The target is a PAS domain-containing protein from Bacteria division TA06.

Target sequence: MAIVNADGSIVRVNSRFEQLTGQRAGEIVGRVNLRGILGCQLLPKTPVPEGAGNARAAPMHYDISVPDNDGEERWLDVAISGLPEGDQYLVSILDVTDRKRAQIALARENEELRQQVQDLERFNRFSIGRERRIHELKARIDELEGRLPQQERQRRKESR

Starting minibinder sequence: SPLHLTPEQIERVARQIVEQMVENYERSGDAREVIRPSIFLIALLFPGDAALAFQREAERRVERAIADAGSPEEQLERAAEVLLEVAAEIAAHQ

Here is the predicted structure of the unmutated complex.
Amino acid sequence: MAIVNADGSIVRVNSRFEQLTGQRAGEIVGRVNLRGILGCQLLPKTPVPEGAGNARAAPMHYDISVPDNDGEERWLDVAISGLPEGDQYLVSILDVTDRKRAQIALARENEELRQQVQDLERFNRFSIGRERRIHELKARIDELEGRLPQQERQRRKESR
Amino acid sequence: SPLHLTPEQIERVARQIVEQMVENYERSGDAREVIRPSIFLIALLFPGDAALAFQREAERRVERAIADAGSPEEQLERAAEVLLEVAAEIAAHQ
């Protein structure tokens, strides 16, 4: 959690923010703008409790993707609350890129599985129809041979 | 190292923020409550004085656009349009 001016300058950080970023308040306050932290790989990767400050309302959540310096997409969960004392904001930023990539990969796997299930359903319908047709042909062959054996007695020929 | 966004990337991220502004409205029910944090977050996409230029222009034009809107939904729709327009205009001056 950090308290930020409307221009993005950092006014105050809590000890949780220091632990997660590895930076102390004296290194950040008045020296680093939040815009710099948005582009930095020092963003916390663990959830930060929302509403830990004196926020008047529930935080506004933004799930956004930004390119990093390598051009790869990085996903951020940004929580913003207005403070009662004018133009200050309570801000929490979480890098959720690994979670988003896992969700995308799972969604792809689920779609592949869905298509496999559809293919198996088509194959199963084809196989059931094929079994019926084979049974019909066997009955026709028995008729043509001048014998009508009861098919179930020769039947227990094991399925293979 | 600082975030380096092209004008096209700024517009793309601004679009995501405006879409999320609409979703936040559904939870909040108050258009003005979601617009101001969205202006602040979009401004952070710009370097230096461009961030202040965006904030000032966005606040001014949003207020004018929503002054005669008949509903919170109309306020939100007009604000969304203005924010994207201002972001594109400020980004073009980089």

All structures and binding effects described here were predicted, and none was measured.

## Design 1: N24L

In the N24L variant, the binder's predicted hold on the target was about unchanged, so the starting design remained the reference. Asn24, on the binder's first helix, had packed against the target's Met60 and hydrogen-bonded to the His61 backbone. Leucine cannot make that side-chain bond, but it kept Met60 and also reached Tyr62. Extra packing may have offset the lost polar contact.

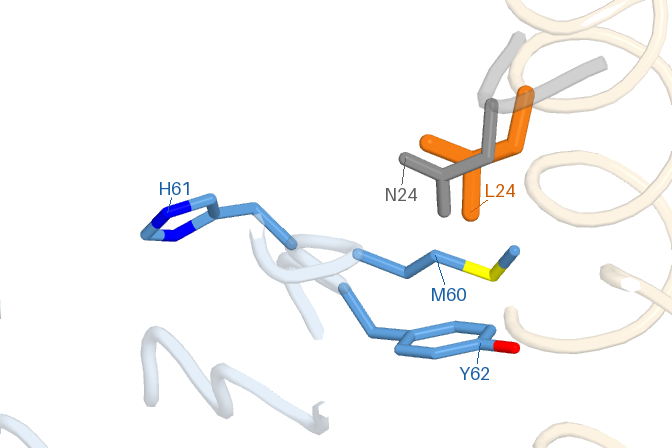
N24L beside target Met60, His61 and Tyr62, with the old side chain gray, the new one orange and target residues blue. Here and below, any dashes link polar atoms that lie close in one sampled model; some don't hold up in repeat predictions, and the text doesn't count them.

## Design 2: Q16R/R36M/S38R

What Q16R/R36M/S38R did, basically, was reduce predicted binding sharply, leaving no reliable bound arrangement. In the reference, binder Gln16 hydrogen-bonded to target Ser65 and lay against Ile64. On the binder's second helix, Arg36 formed a salt bridge with target Asp87, and Ser38 hydrogen-bonded to Tyr62. All of these polar interactions were put at risk together, so no single mutation could be blamed.

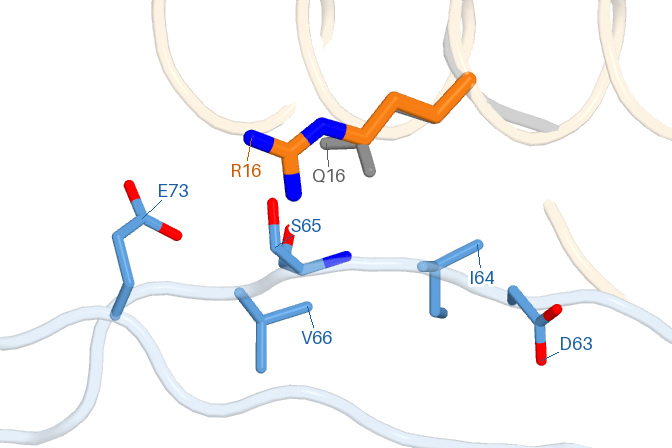
Q16R overlaid on the reference pose, near target Ile64, Ser65 and Val66.

## Design 3: I17K

The I17K variant was expected to bind far more weakly than the reference, and it could not be placed on the target with confidence. Ile17, on the binder's first helix, had packed against the ring of target Tyr62. Burying a charged amine there would be costly, which probably explains the result.

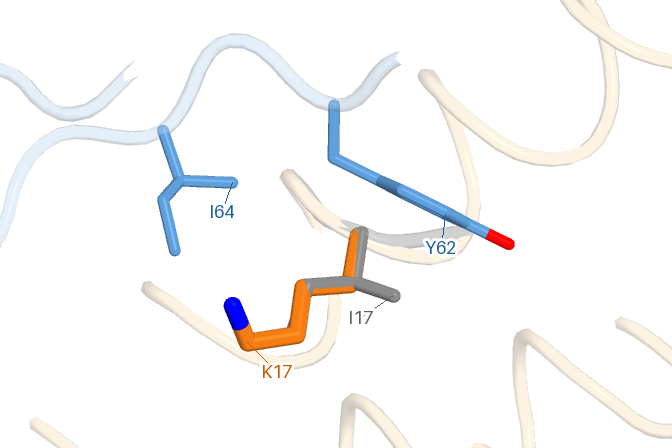
I17K overlaid on the reference pose, with target Tyr62 and Ile64.

## Design 4: P2S/I17K/F46Q

With P2S/I17K/F46Q, the modelled hold was much weaker, again without a convincing complex. Binder Pro2 had only grazed target Asn69, while Phe46, in the loop after the second helix, hydrogen-bonded to target Arg35 through its backbone. I17K had been just as disruptive alone, so this design said little about the other two mutations.

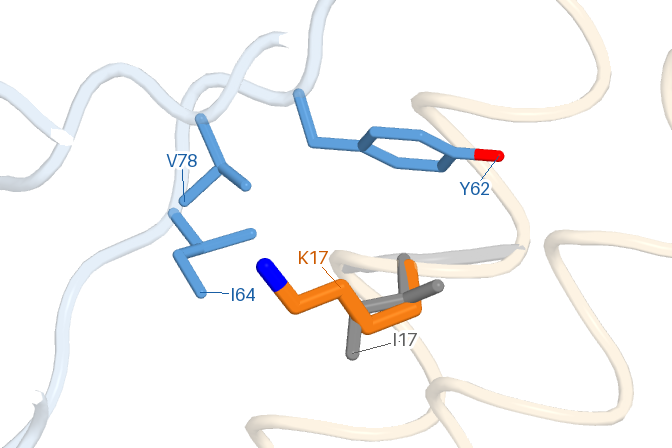
I17K overlaid on the reference pose, with target Tyr62, Ile64 and Val78.

## Design 5: L3M/Q16R/Q20D

L3M/Q16R/Q20D cut predicted binding heavily, and no dependable binding mode emerged. Leu3, in the binder's N-terminal loop, had rested on target Gly39. Binder Gln16 and Gln20 had hydrogen-bonded to the backbone of a target strand, at Ser65 and Asp63 respectively. An aspartate at position 20 would be shorter, unable to donate that bond, and repelled by Asp63. That was a plausible cause, though it was never isolated.

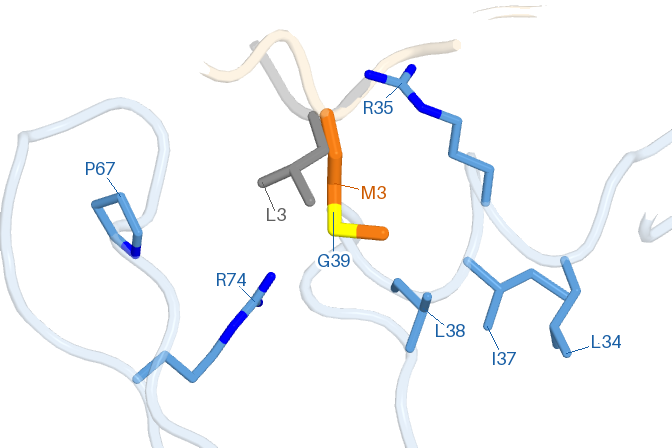
L3M overlaid on the reference pose, near target Arg35, Leu38, Gly39 and Pro67.

## Design 6: H4F/L41F/L44W

The H4F/L41F/L44W variant came out far below the reference in predicted binding, with its position on the target unresolved. Binder His4 had hardly met the target, but the second-helix leucines were well engaged: Leu41 with target Tyr62 and Ile80, and Leu44 with target Leu34 and Leu38. Aromatic rings would keep these sites hydrophobic, so excess bulk at one or both seemed the likelier problem.

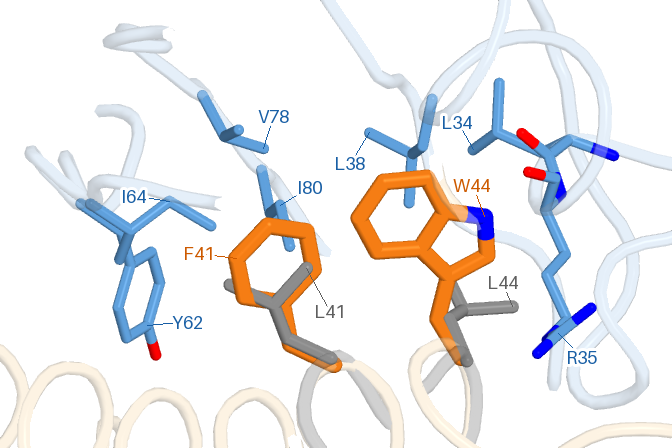
L41F and L44W overlaid on the reference pose, among target Leu34, Leu38, Tyr62 and Ile80.

## Design 7: S38G

In the S38G variant, the computed hold was far weaker, and no trustworthy complex formed. Binder Ser38 had packed on target Tyr62 and hydrogen-bonded to it through both side chain and backbone. Glycine removes the hydroxyl and tends to loosen a helix, and either effect could have mattered.

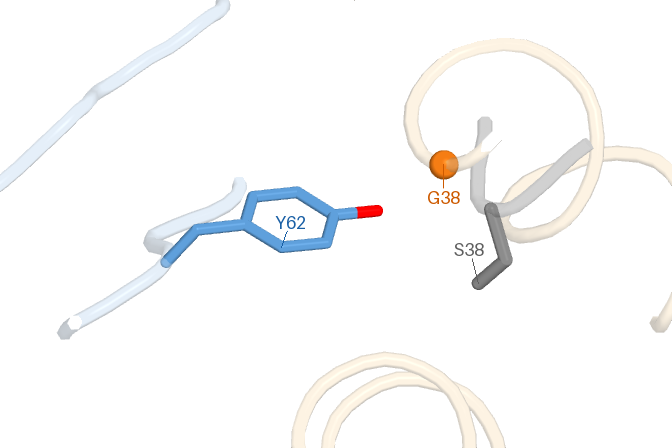
S38G next to target Tyr62.

## Design 8: L3M

What L3M did on its own was reduce predicted binding, though the complex persisted. Binder Leu3 had packed on Gly39 in a target helix, whereas Met3 lay against Val66. Binder Val13 meanwhile switched from Val66 to Ile64. Branched leucine may have seated the N-terminal loop against that helix better than flexible methionine.

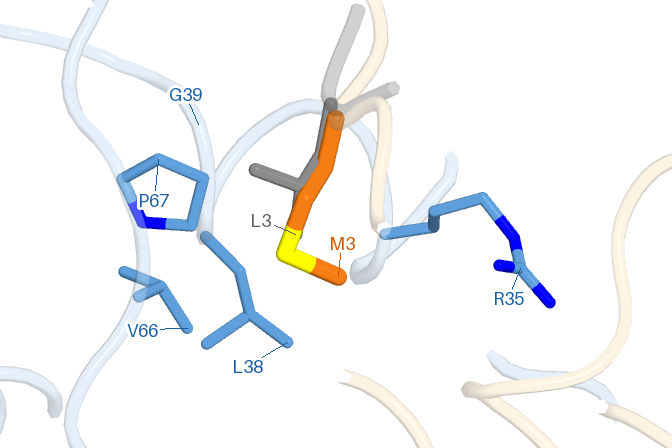
L3M with target Arg35, Leu38, Gly39, Val66 and Pro67.

## Design 9: S38F

S38F was expected to bind much more weakly than the reference, and its docking was uncertain. Phenylalanine removed the hydroxyl that binder Ser38 had offered target Tyr62 and added a large ring. Together with S38G, and consistent with the design containing S38R, this suggested that the site needs a small hydrogen-bonding side chain.

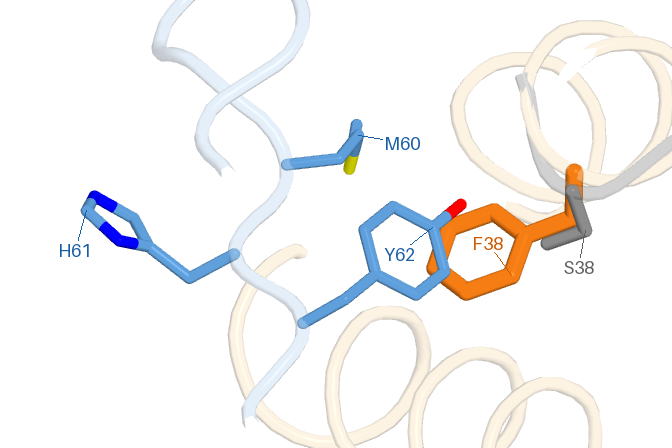
S38F overlaid on the reference pose, with target Met60, His61 and Tyr62.

## Design 10: V13T

With V13T, the predicted hold was stronger, and this design became the reference. Val13, on the binder's first helix, had packed on target Val66. Thr13 packed on Ile64 and hydrogen-bonded to the Ser65 backbone. Threonine has nearly valine's shape but carries a hydroxyl, which likely suited the exposed backbone of this strand.

Elsewhere, binder Leu3, Gln16 and Leu41 gained packing with target Arg35, Trp75 and Val78, respectively. The salt bridge from binder Arg12 to target Glu73 disappeared, so it was apparently dispensable.

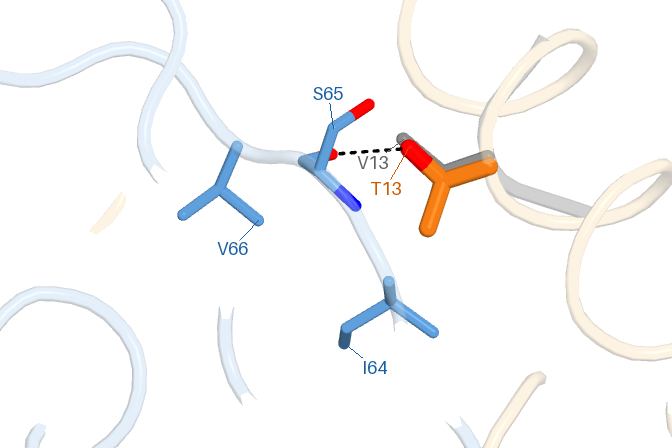
V13T beside target Ile64, Ser65 and Val66.

## Design 11: R27V

R27V lowered predicted binding steeply from the new V13T reference. Arg27, on the binder's first helix, had only brushed target Pro59 and Met60, and Val27 made no lasting contact. Binder Gln16 also lost its packing on target Trp75. These small changes did not explain such a large drop.

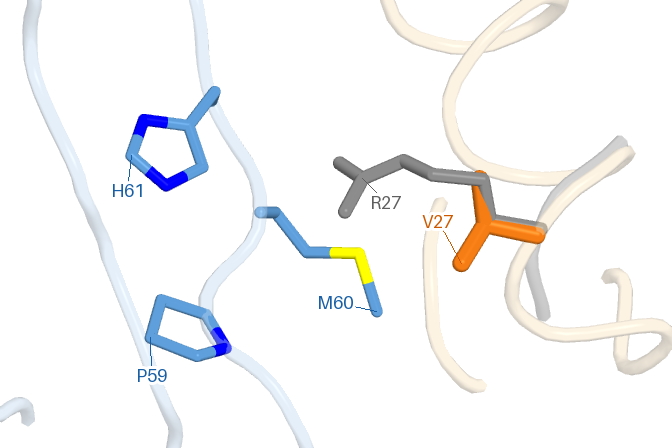
R27V near target Pro59, Met60 and His61.

## Design 12: R36M

The R36M variant was also expected to bind far more weakly than the reference. Binder Arg36 had paired with Asp87 in a target loop, while neutral Met36 merely skimmed Tyr89. Binder Phe40 lost contact with target Val91, and binder Pro47 with target Arg35. The salt bridge may have helped position the second helix, although design 1 had lost it with little net effect, so its absence may not be the whole explanation.

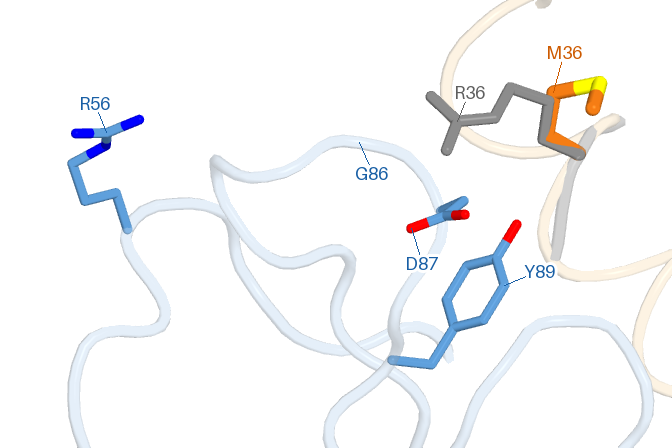
R36M with target Arg56, Gly86, Asp87 and Tyr89.

## Design 13: L3V/L5A/L41K

In the L3V/L5A/L41K variant, the modelled hold was far weaker, with no credible bound structure. In the reference, binder Leu3 nestled among target Arg35, Leu38, Gly39 and Val66, and Leu5 lay on Pro67. Both became smaller. Lys41 brought a charge to where leucine had met target Tyr62, Val78 and Ile80. Lost packing and buried charge could each have contributed.

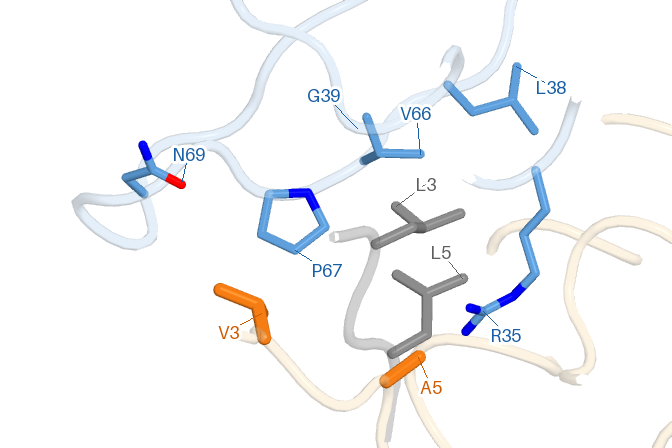
L3V and L5A overlaid on the reference pose, near target Leu38, Gly39, Val66 and Pro67.

## Design 14: N24H/F46M/E59R

What N24H/F46M/E59R did was boost predicted binding, making this the new reference. Binder His24 kept asparagine's contact with target Met60 and its hydrogen bond to the His61 backbone, and added packing on His61 and Tyr62. Binder Met46 retained the backbone bond to target Arg35. Position 59, on the binder's third helix, had no steady target contact before or after.

Binder Pro37 gained contact with target Tyr89, while Gln16 left target Ile64 and Ser38 kept only its side-chain bond to Tyr62. Histidine offered both the packing seen with Leu24 and the hydrogen bond of Asn24, an attractive explanation, but the three mutations were not tested separately.

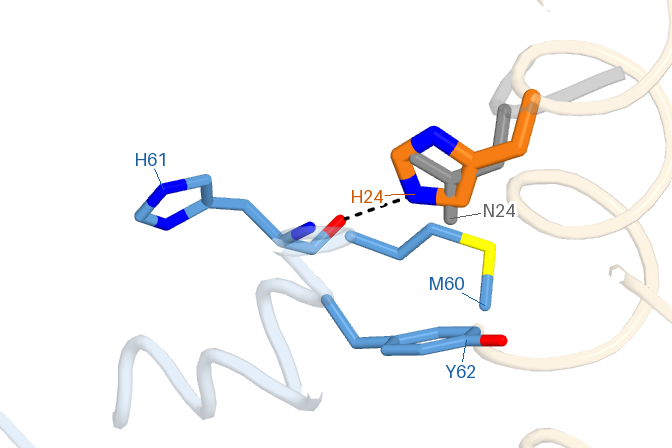
N24H beside target Met60, His61 and Tyr62.

## Design 15: P37A

The P37A variant showed much weaker predicted binding than the reference. Pro37, on the binder's second helix, had packed on target Met60 and Tyr89, and alanine reached only Met60. Binder Leu3, Gln16 and Leu44 also lost packing, which the returning Arg12 salt bridge and a new contact from binder Leu52 to target Asp7 did not offset. Proline's ring may have both filled space and set the helix geometry.

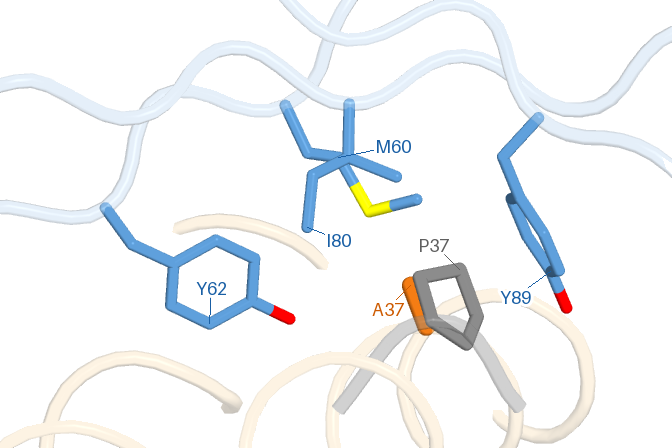
P37A with target Met60, Tyr62, Ile80 and Tyr89.

## What this target wants

The best overall was design 14, carrying V13T/N24H/F46M/E59R. It had a confidently modelled interface and was predicted to bind far better than the start.

Final sequence: SPLHLTPEQIERTARQIVEQMVEHYERSGDAREVIRPSIFLIALLMPGDAALAFQREARRRVERAIADAGSPEEQLERAAEVLLEVAAEIAAHQ

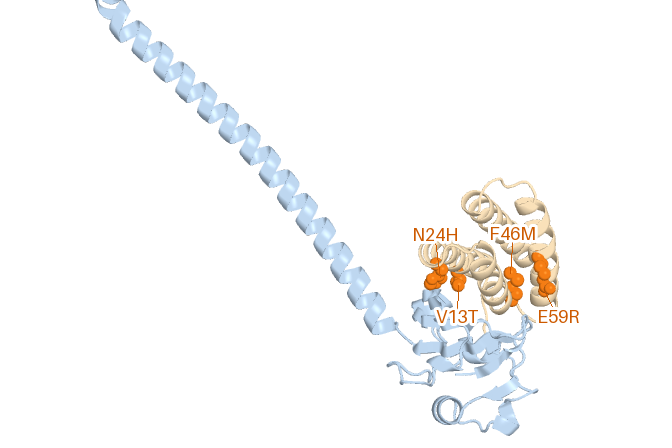
The final complex, with the target pale blue, the binder pale orange and the side chains changed from the start as orange spheres.

Along the target strand from Met60 to Ser65, the predictions favored side chains that both pack and hydrogen-bond to the backbone: binder Thr13, Gln16, Gln20 and His24. Threonine had the clearest support, since it was introduced alone. Beside target Tyr62, they favored hydrophobic Ile17 and small, polar Ser38.

The binder's second helix supplied a hydrophobic face of Val34, Pro37, Phe40, Leu41 and Leu44, with Arg36 paired to target Asp87. Val34 and Phe40 were never varied. Leucine was preferred over methionine at binder position 3, and binder positions 44 to 46 held target Arg35 through their backbone.

The predictions argued against lysine at binder position 17, glycine or bulk at 38, alanine at 37, methionine at 36 and, for unclear reasons, valine at 27. Charged replacements for Gln16, Gln20 or Leu41, aromatics at 41 or 44, and smaller residues at 3 or 5 also looked risky, but were tried only in combination.